Biochemist: The target is a DRTGG domain-containing protein from the Terrabacteria group: MKLHEIIEKYNCRVYTKELLVNKDIHFAFCSDLMSDALIIMNSVKDERILDHAILITGLATQQSIRTAEMLDVNVVLLVRGKIPSDKVVQLALESEIILLATDYTMFNTSGMMYADGIKGIKYDIQW

The starting design is a 70-residue minibinder: SNMSPAEKKKLYKRIGTQLRKQIFAEVMKKPKTQEMYDILDKILELADLIPDPKELIAKQEEILENLKNN

A model of the two together, with the target as the first chain:
């Protein structure tokens, strides 16, 4: 799914417009616990998976940006209508993170992305 | 060469980020005890607690060295 399609379909606001590119997104991870995000997303051995991943969180703090930076995941989507502070936006810009926000909840966002063919990071269910 | 204050700030940020990544890599080599989770949580917030970039780098270097020796 192209990032511009995600932005339009999920009604996303773009906070780092200067960084926006229409890249392919195939994988997602959702968490408000950033140490858990680090451990689980790092369990993937193929770095090309993380190049096409989106981190979904309701944690609109600098810790979420640092987590994405440490994982080399450059797309972060804030949920539940969170408005990132100027400090968070500036850190995202400096860290080359595409920072998005939607009013949808974490479950609704994740469910819509999964229904649209975006897969989980570690243990996606195959049918 | 003479480095501007803005260039020094960018350099210290890059060093800090690289040290966090190295600490993360060392943690991933170890059993995932509560101590290891606590180290990850610490490095995610440490930049908010230590505003002086040289002091932050020194603290992260200490954490990294302790991980490598244990």
């Amino acid at each position: 799914m192209k990032l511009h399609e995600i932005i339009e379909k999920y009604n996303c606001r773009v906070y780092t417009k200067e960084l926006l590119v229409n890249k392919d997104i195939h994988f997602a991870f959702c968490s408000d616990l950033m140490s858990d995000a680090l451990i689980i997303m790092n369990s993937v051995k193929d770095e090309r998976i993380l190049d096409h991943a989106i981190l979904i969180t309701g944690l609109a703090t600098q810790q979420s940006i640092r987590t994405a930076e440490m994982l080399d995941v450059n797309v972060v989507l804030l949920v539940r209508g969170k408005i990132p502070s100027d400090k968070v936006v500036q850190l995202a810009l400096e860290s080359e993170i595409i920072l998005l926000a939607t009013d949808y909840t974490m479950f609704n966002t994740s469910g819509m992305m999964y229904a649209d063919g975006i897969k989980g990071i570690k243990y996606d269910i195959q049918w | 060469s003479n480095m501007s204050p803005a260039e020094k700030k960018k350099l210290y940020k890059r060093i800090g980020t690289q040290l966090r990544k190295q600490i993360f890599a060392e943690v991933m080599k170890k059993p995932k005890t509560q101590e290891m989770y606590d180290i990850l949580d610490k490095i995610l917030e440490l930049a908010d607690l230590i505003p002086d970039p040289k002091e932050l780098i020194a603290k992260q270097e200490e954490i990294l060295e302790n991980l490598k020796n244990n």

How does it sit on the target?

Structural biologist: Every structure and binding effect here is computed, not measured. Two binder helices lie against a mostly helical surface. Binder F24, M28, Y37, L40, I43 and L44 cover a hydrophobic patch that includes target M34, L38, I39 and M70. Around it, binder R20, K21 and D48 form salt bridges with target E69, D72 and R66, respectively. Each candidate is built on the best design so far, the incumbent, and judged against it.

Biochemist: If we swap K to I at position 21, does the binder hold on any differently?

Structural biologist: Yes, it is predicted to lose much of its hold. K21, on the first helix, lies against target M70 and pairs with target D72. Isoleucine cannot supply that charge, which may matter, but the candidate has no reliable pose to inspect.

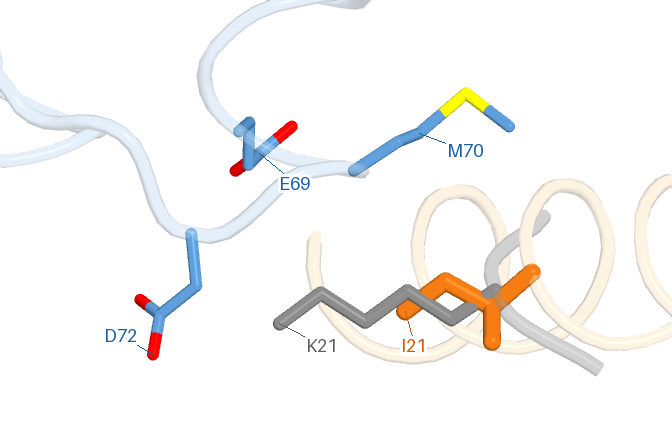
K to I at position 21, with the old side chain gray, the new one orange, and target E69, M70 and D72 blue. Only one of the repeated predictions is pictured each time, with dashes for its possible hydrogen bonds; some don't hold up in repeat predictions, and the text doesn't count them.

Biochemist: How does binding shift, if at all, with R to V at position 20?

Structural biologist: Predicted binding shifts sharply downward. Although R20 sits near the like charge of target R66, it bridges to target E69 and rests on M70. Valine is probably too short for either contact, though its placement is uncertain.

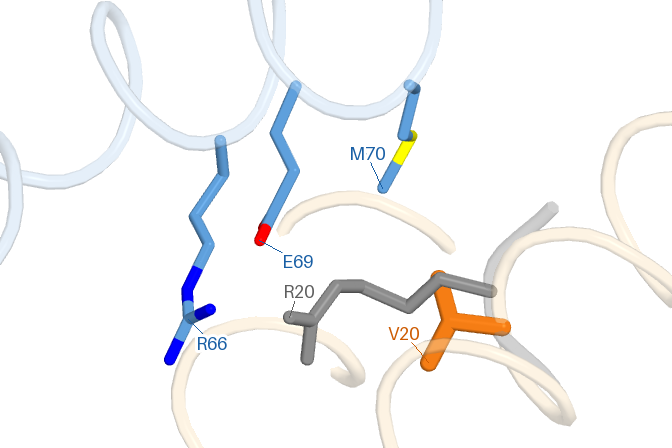
R to V at position 20, with target R66, E69 and M70.

Biochemist: Does L to R at position 40 hurt binding?

Structural biologist: Yes, it is predicted to hurt badly. L40, on the second helix, nestles against target L38 and I39. No convincing complex emerges with arginine, plausibly because burying a charge among hydrophobic side chains is costly.

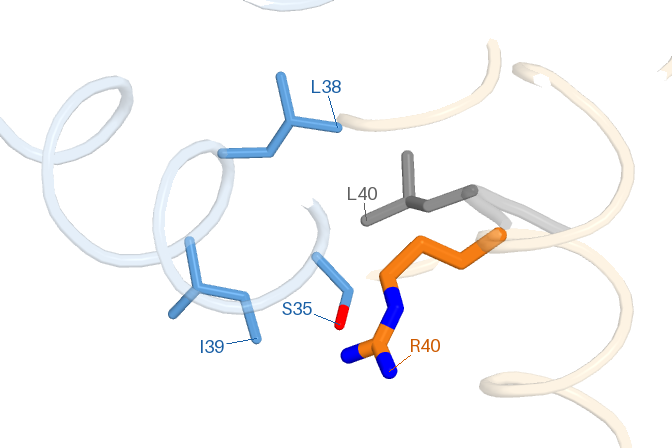
L to R at position 40, with target S35, L38 and I39.

Biochemist: Tell me if M to Y at position 28 compromises binding.

Structural biologist: Yes, modelled binding is compromised. M28 leans on target I39. A rigid ring may fit there less easily than flexible methionine, but the model cannot place this candidate with confidence.

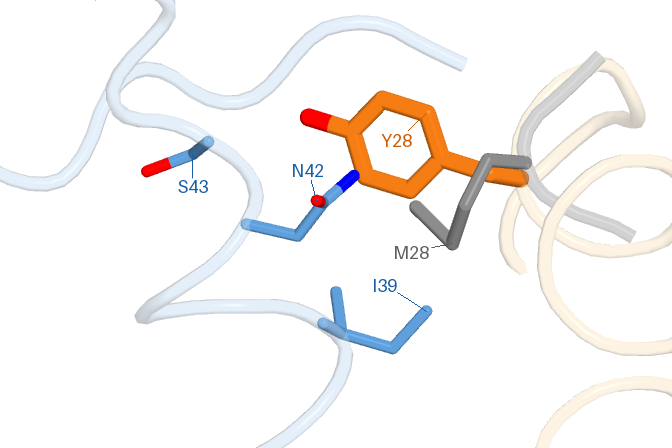
M to Y at position 28, with target I39, N42 and S43.

Biochemist: Pick the word for binding with L to M at position 44: stronger or weaker?

Structural biologist: Neither; it is predicted to be about equal, so the incumbent stays. Methionine keeps leucine's packing on target L38 and R66 and the backbone hydrogen bond to R66, but drops M34 and T67. Elsewhere, the binder gains contacts with target S35 and Q63 and loses its salt bridges to E69 and D72, changes that may roughly cancel.

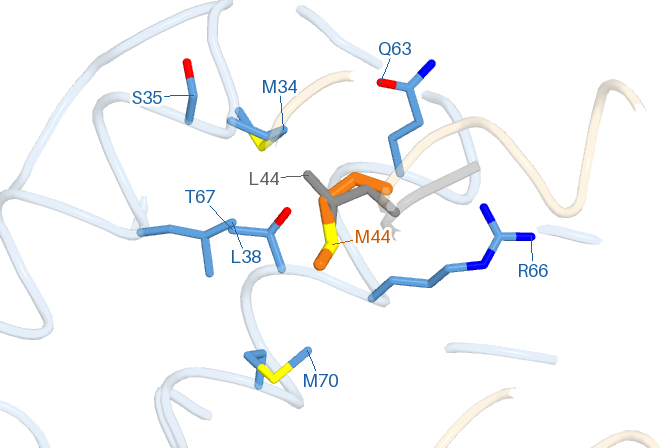
L to M at position 44, with target M34, S35, L38, Q63, R66, T67 and M70.

Biochemist: Does the binder hold on any differently with A to V at position 47?

Structural biologist: Yes, its computed hold is far weaker. A47 sits against target R66. Valine branches close to the backbone and might crowd that spot or strain the helix, although there is no trustworthy pose to confirm either.

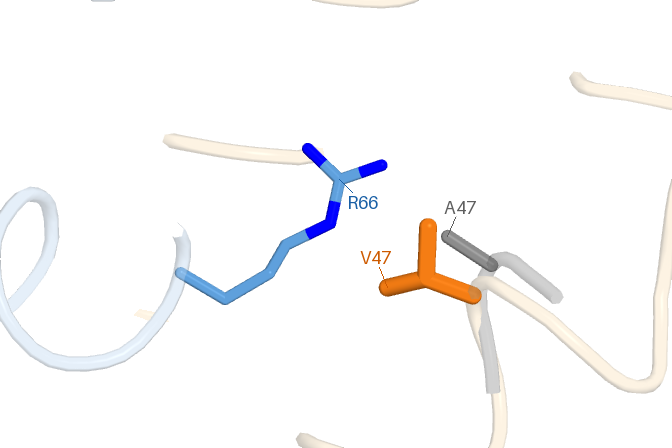
A to V at position 47, with target R66.

Biochemist: Which way, if any, does binding shift with L to Y at position 44?

Structural biologist: Steeply downward, in the prediction. L44 fits among target M34, L38, R66 and T67. The candidate's arrangement is unresolved, but since methionine is tolerated, I suspect tyrosine is too bulky or too polar for the space.

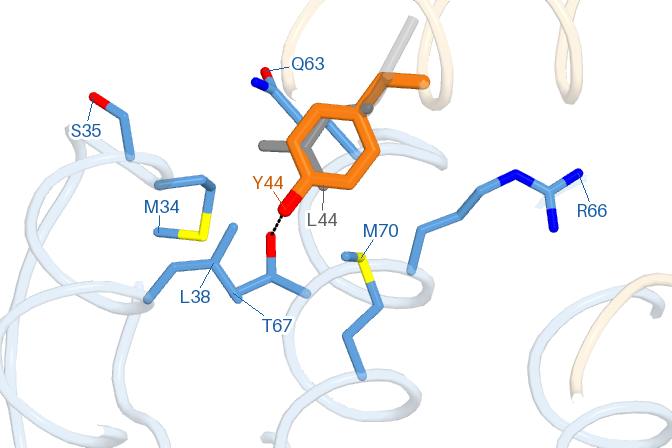
L to Y at position 44, with target M34, S35, L38, Q63, R66, T67 and M70.

Biochemist: Does R to Y at position 20 hurt binding?

Structural biologist: Yes, it hurts predicted binding. Tyrosine cannot replace arginine's salt bridge to target E69. It might retain some packing on target M70, which would explain a milder loss than with valine, but no dependable structure shows that.

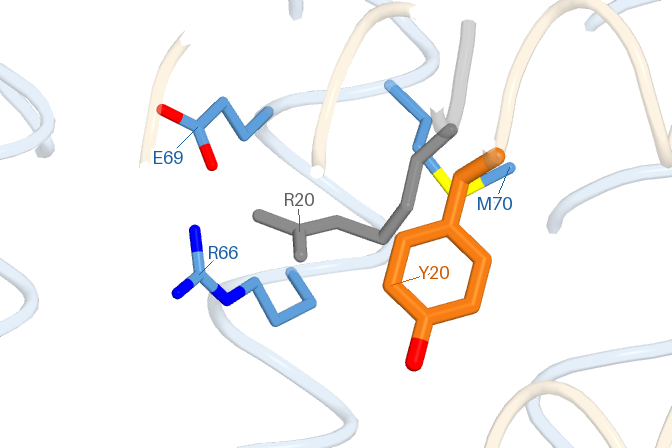
R to Y at position 20, with target R66, E69 and M70.

Biochemist: Tell me whether F to L at position 24 compromises binding.

Structural biologist: It doesn't; it greatly strengthens predicted binding, and this candidate becomes the incumbent. Leucine keeps phenylalanine's contacts with target L38, N42 and M70 and gives up L71. That alone doesn't explain the gain; perhaps the smaller side chain settles more comfortably into the patch.

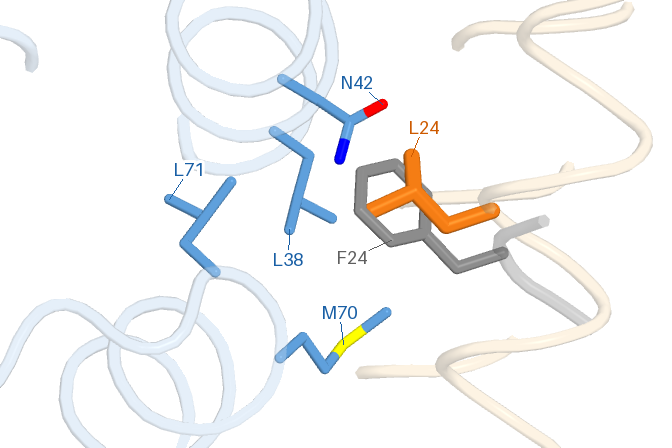
F to L at position 24, with target L38, N42, M70 and L71.

Biochemist: Stronger or weaker with Y to K at position 37?

Structural biologist: Neither; the prediction is about level, and tyrosine stays. In the incumbent, Y37 lies across target S35, D36 and I39. Lysine keeps I39, touches target W127 and forms a salt bridge with D36, apparently an even trade for the ring's packing.

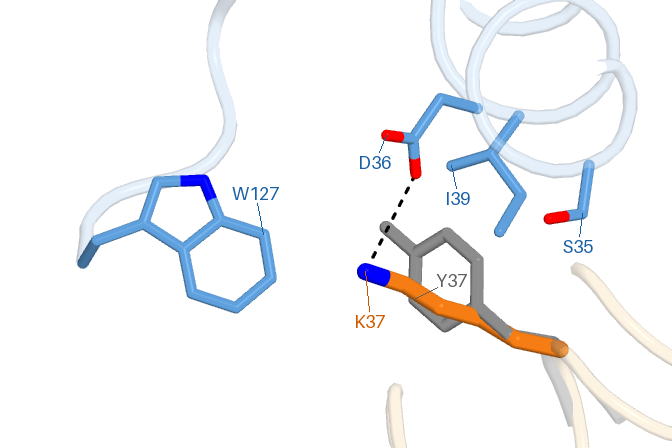
Y to K at position 37, with target S35, D36, I39 and W127.

Biochemist: If we swap A to K at position 47, does the hold change?

Structural biologist: Yes, the binder is expected to lose a great deal of hold. Lysine still touches target R66 but brings a positive charge beside it, and binder D48 loses its salt bridge to that arginine. Repulsion is a likely cause.

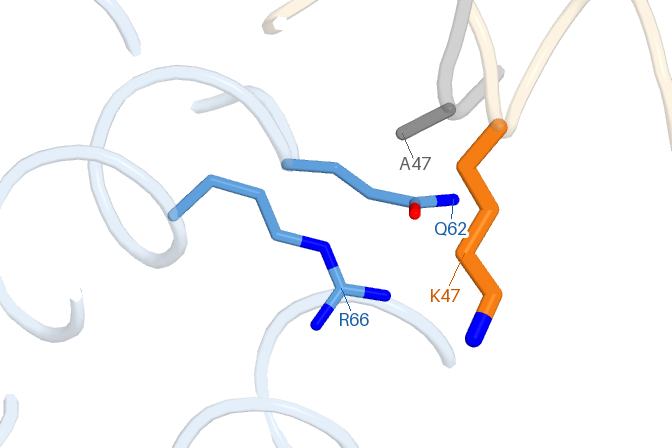
A to K at position 47, with target Q62 and R66.

Biochemist: How does binding shift, if at all, with Y to L at position 37?

Structural biologist: It doesn't shift appreciably in the model, so the incumbent stands. Leucine keeps target I39 but leaves S35 and D36, while binder L44 slips off target M34. The contacts particular to tyrosine seem dispensable.

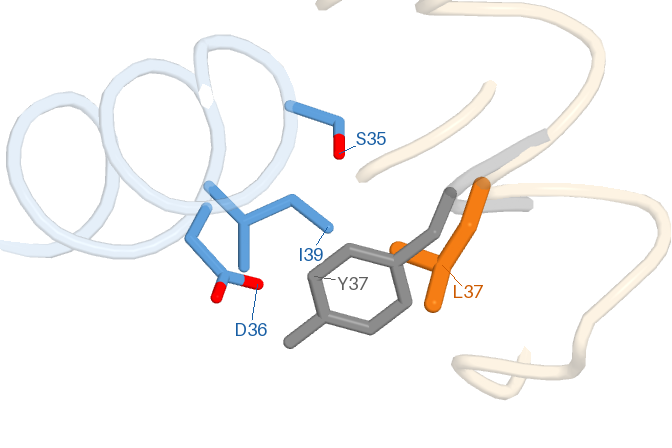
Y to L at position 37, with target S35, D36 and I39.

Biochemist: Does L to A at position 44 hurt binding?

Structural biologist: Yes, the predicted damage is large. The incumbent's L44 touches target M34, L38, Q63 and R66, whereas alanine reaches only Q63. Binder T17 also loses target E69, and binder D48 its bridge to R66. New packing on target S35 and M70 apparently cannot make up for the underfilled space.

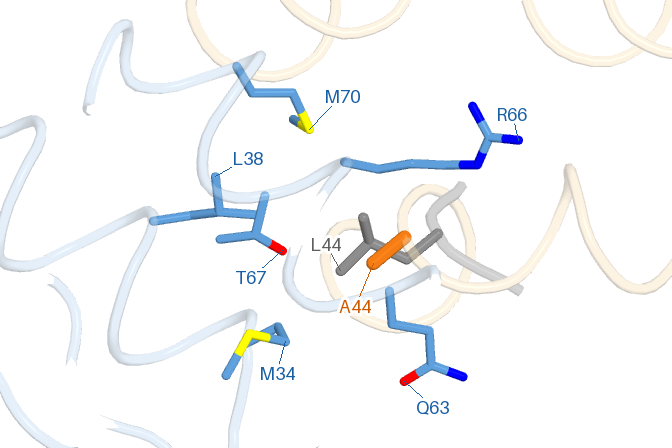
L to A at position 44, with target M34, L38, Q63, R66, T67 and M70.

Biochemist: Tell me if A to P at position 47 compromises binding.

Structural biologist: It doesn't; computed binding strengthens, and P47 joins L24 in the incumbent. Proline rests on target R66 just as alanine does, so the contacts offer no explanation. Its compact, uncharged ring may favor a useful backbone shape near the helix's end, in a way valine and lysine do not.

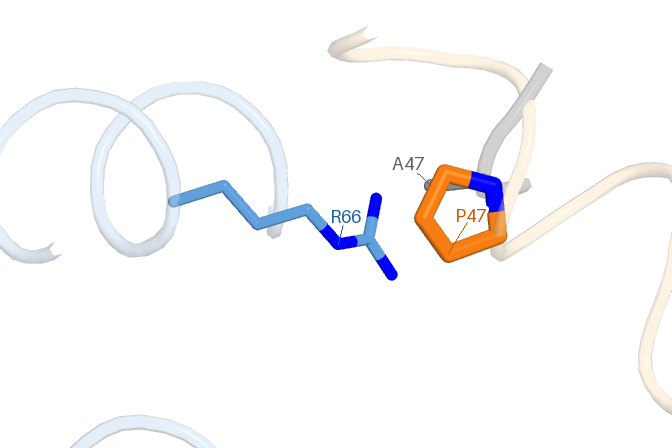
A to P at position 47, with target R66.

Biochemist: Which word fits K to H at position 13: stronger or weaker?

Structural biologist: Stronger, by prediction, and the substitution is carried forward. K13, on the first helix, only grazes target L91 and E94. Histidine packs against target E69 and hydrogen-bonds to it, while binder K9 gains a salt bridge with target E94. Together these probably secure that edge of the interface.

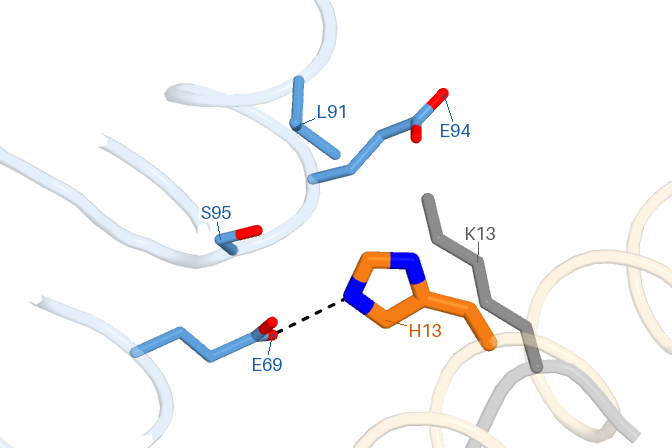
K to H at position 13, with target E69, L91, E94 and S95.

Biochemist: On this incumbent, does Y to K at position 37 change the hold?

Structural biologist: Not really; the predicted hold is much as before, so tyrosine remains. Lysine again keeps target I39 and trades packing on S35 and D36 for a salt bridge to D36. Binder H13 gains a hydrogen bond to target S95, while binder M28 and L40 lose touch with target S43 and S35, respectively.

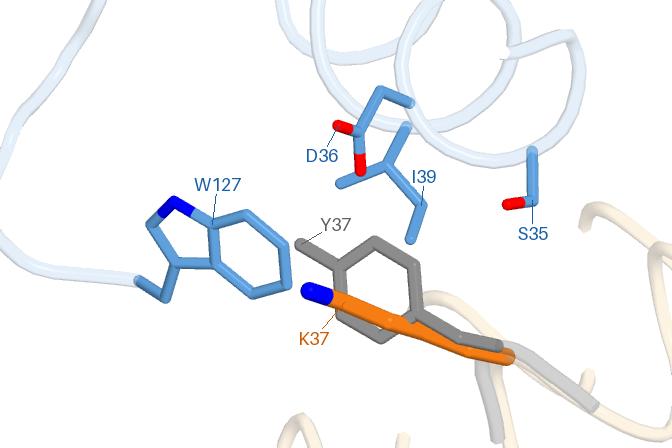
Y to K at position 37, with target S35, D36, I39 and W127.

Biochemist: Which design ranks highest overall?

Structural biologist: The one combining K to H at position 13, F to L at position 24 and A to P at position 47. It ranks far above the start, with a confidently predicted interface: SNMSPAEKKKLYHRIGTQLRKQILAEVMKKPKTQEMYDILDKILELPDLIPDPKELIAKQEEILENLKNN

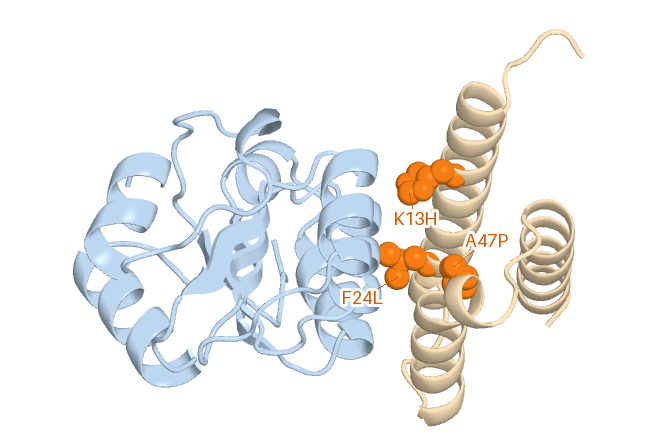
The whole final complex, with the target pale blue, the binder pale orange and the side chains that differ from the start as orange spheres.

Biochemist: So what does this target want from a binder?

Structural biologist: The predictions favor a core of medium-sized hydrophobic side chains over target L38, I39 and M70: leucine at binder positions 24 and 40, leucine or methionine at 44, and methionine over tyrosine at 28. They disfavor arginine at 40 and either tyrosine or alanine at 44.

Around that core, they favor partners for the target's charges. Binder H13 and T17 hydrogen-bond to target E69, and binder K9, K21 and D48 pair with target E94, D72 and R66, though positions 9, 17 and 48 are not themselves varied. Binder R20 and K21 fare better than the uncharged replacements tried, even though R20 no longer bridges to E69 in the final model. Beside target R66, position 47 does best with proline, then alanine, and poorly with valine or positively charged lysine. Position 37 is forgiving, with tyrosine, lysine and leucine predicted to bind about equally.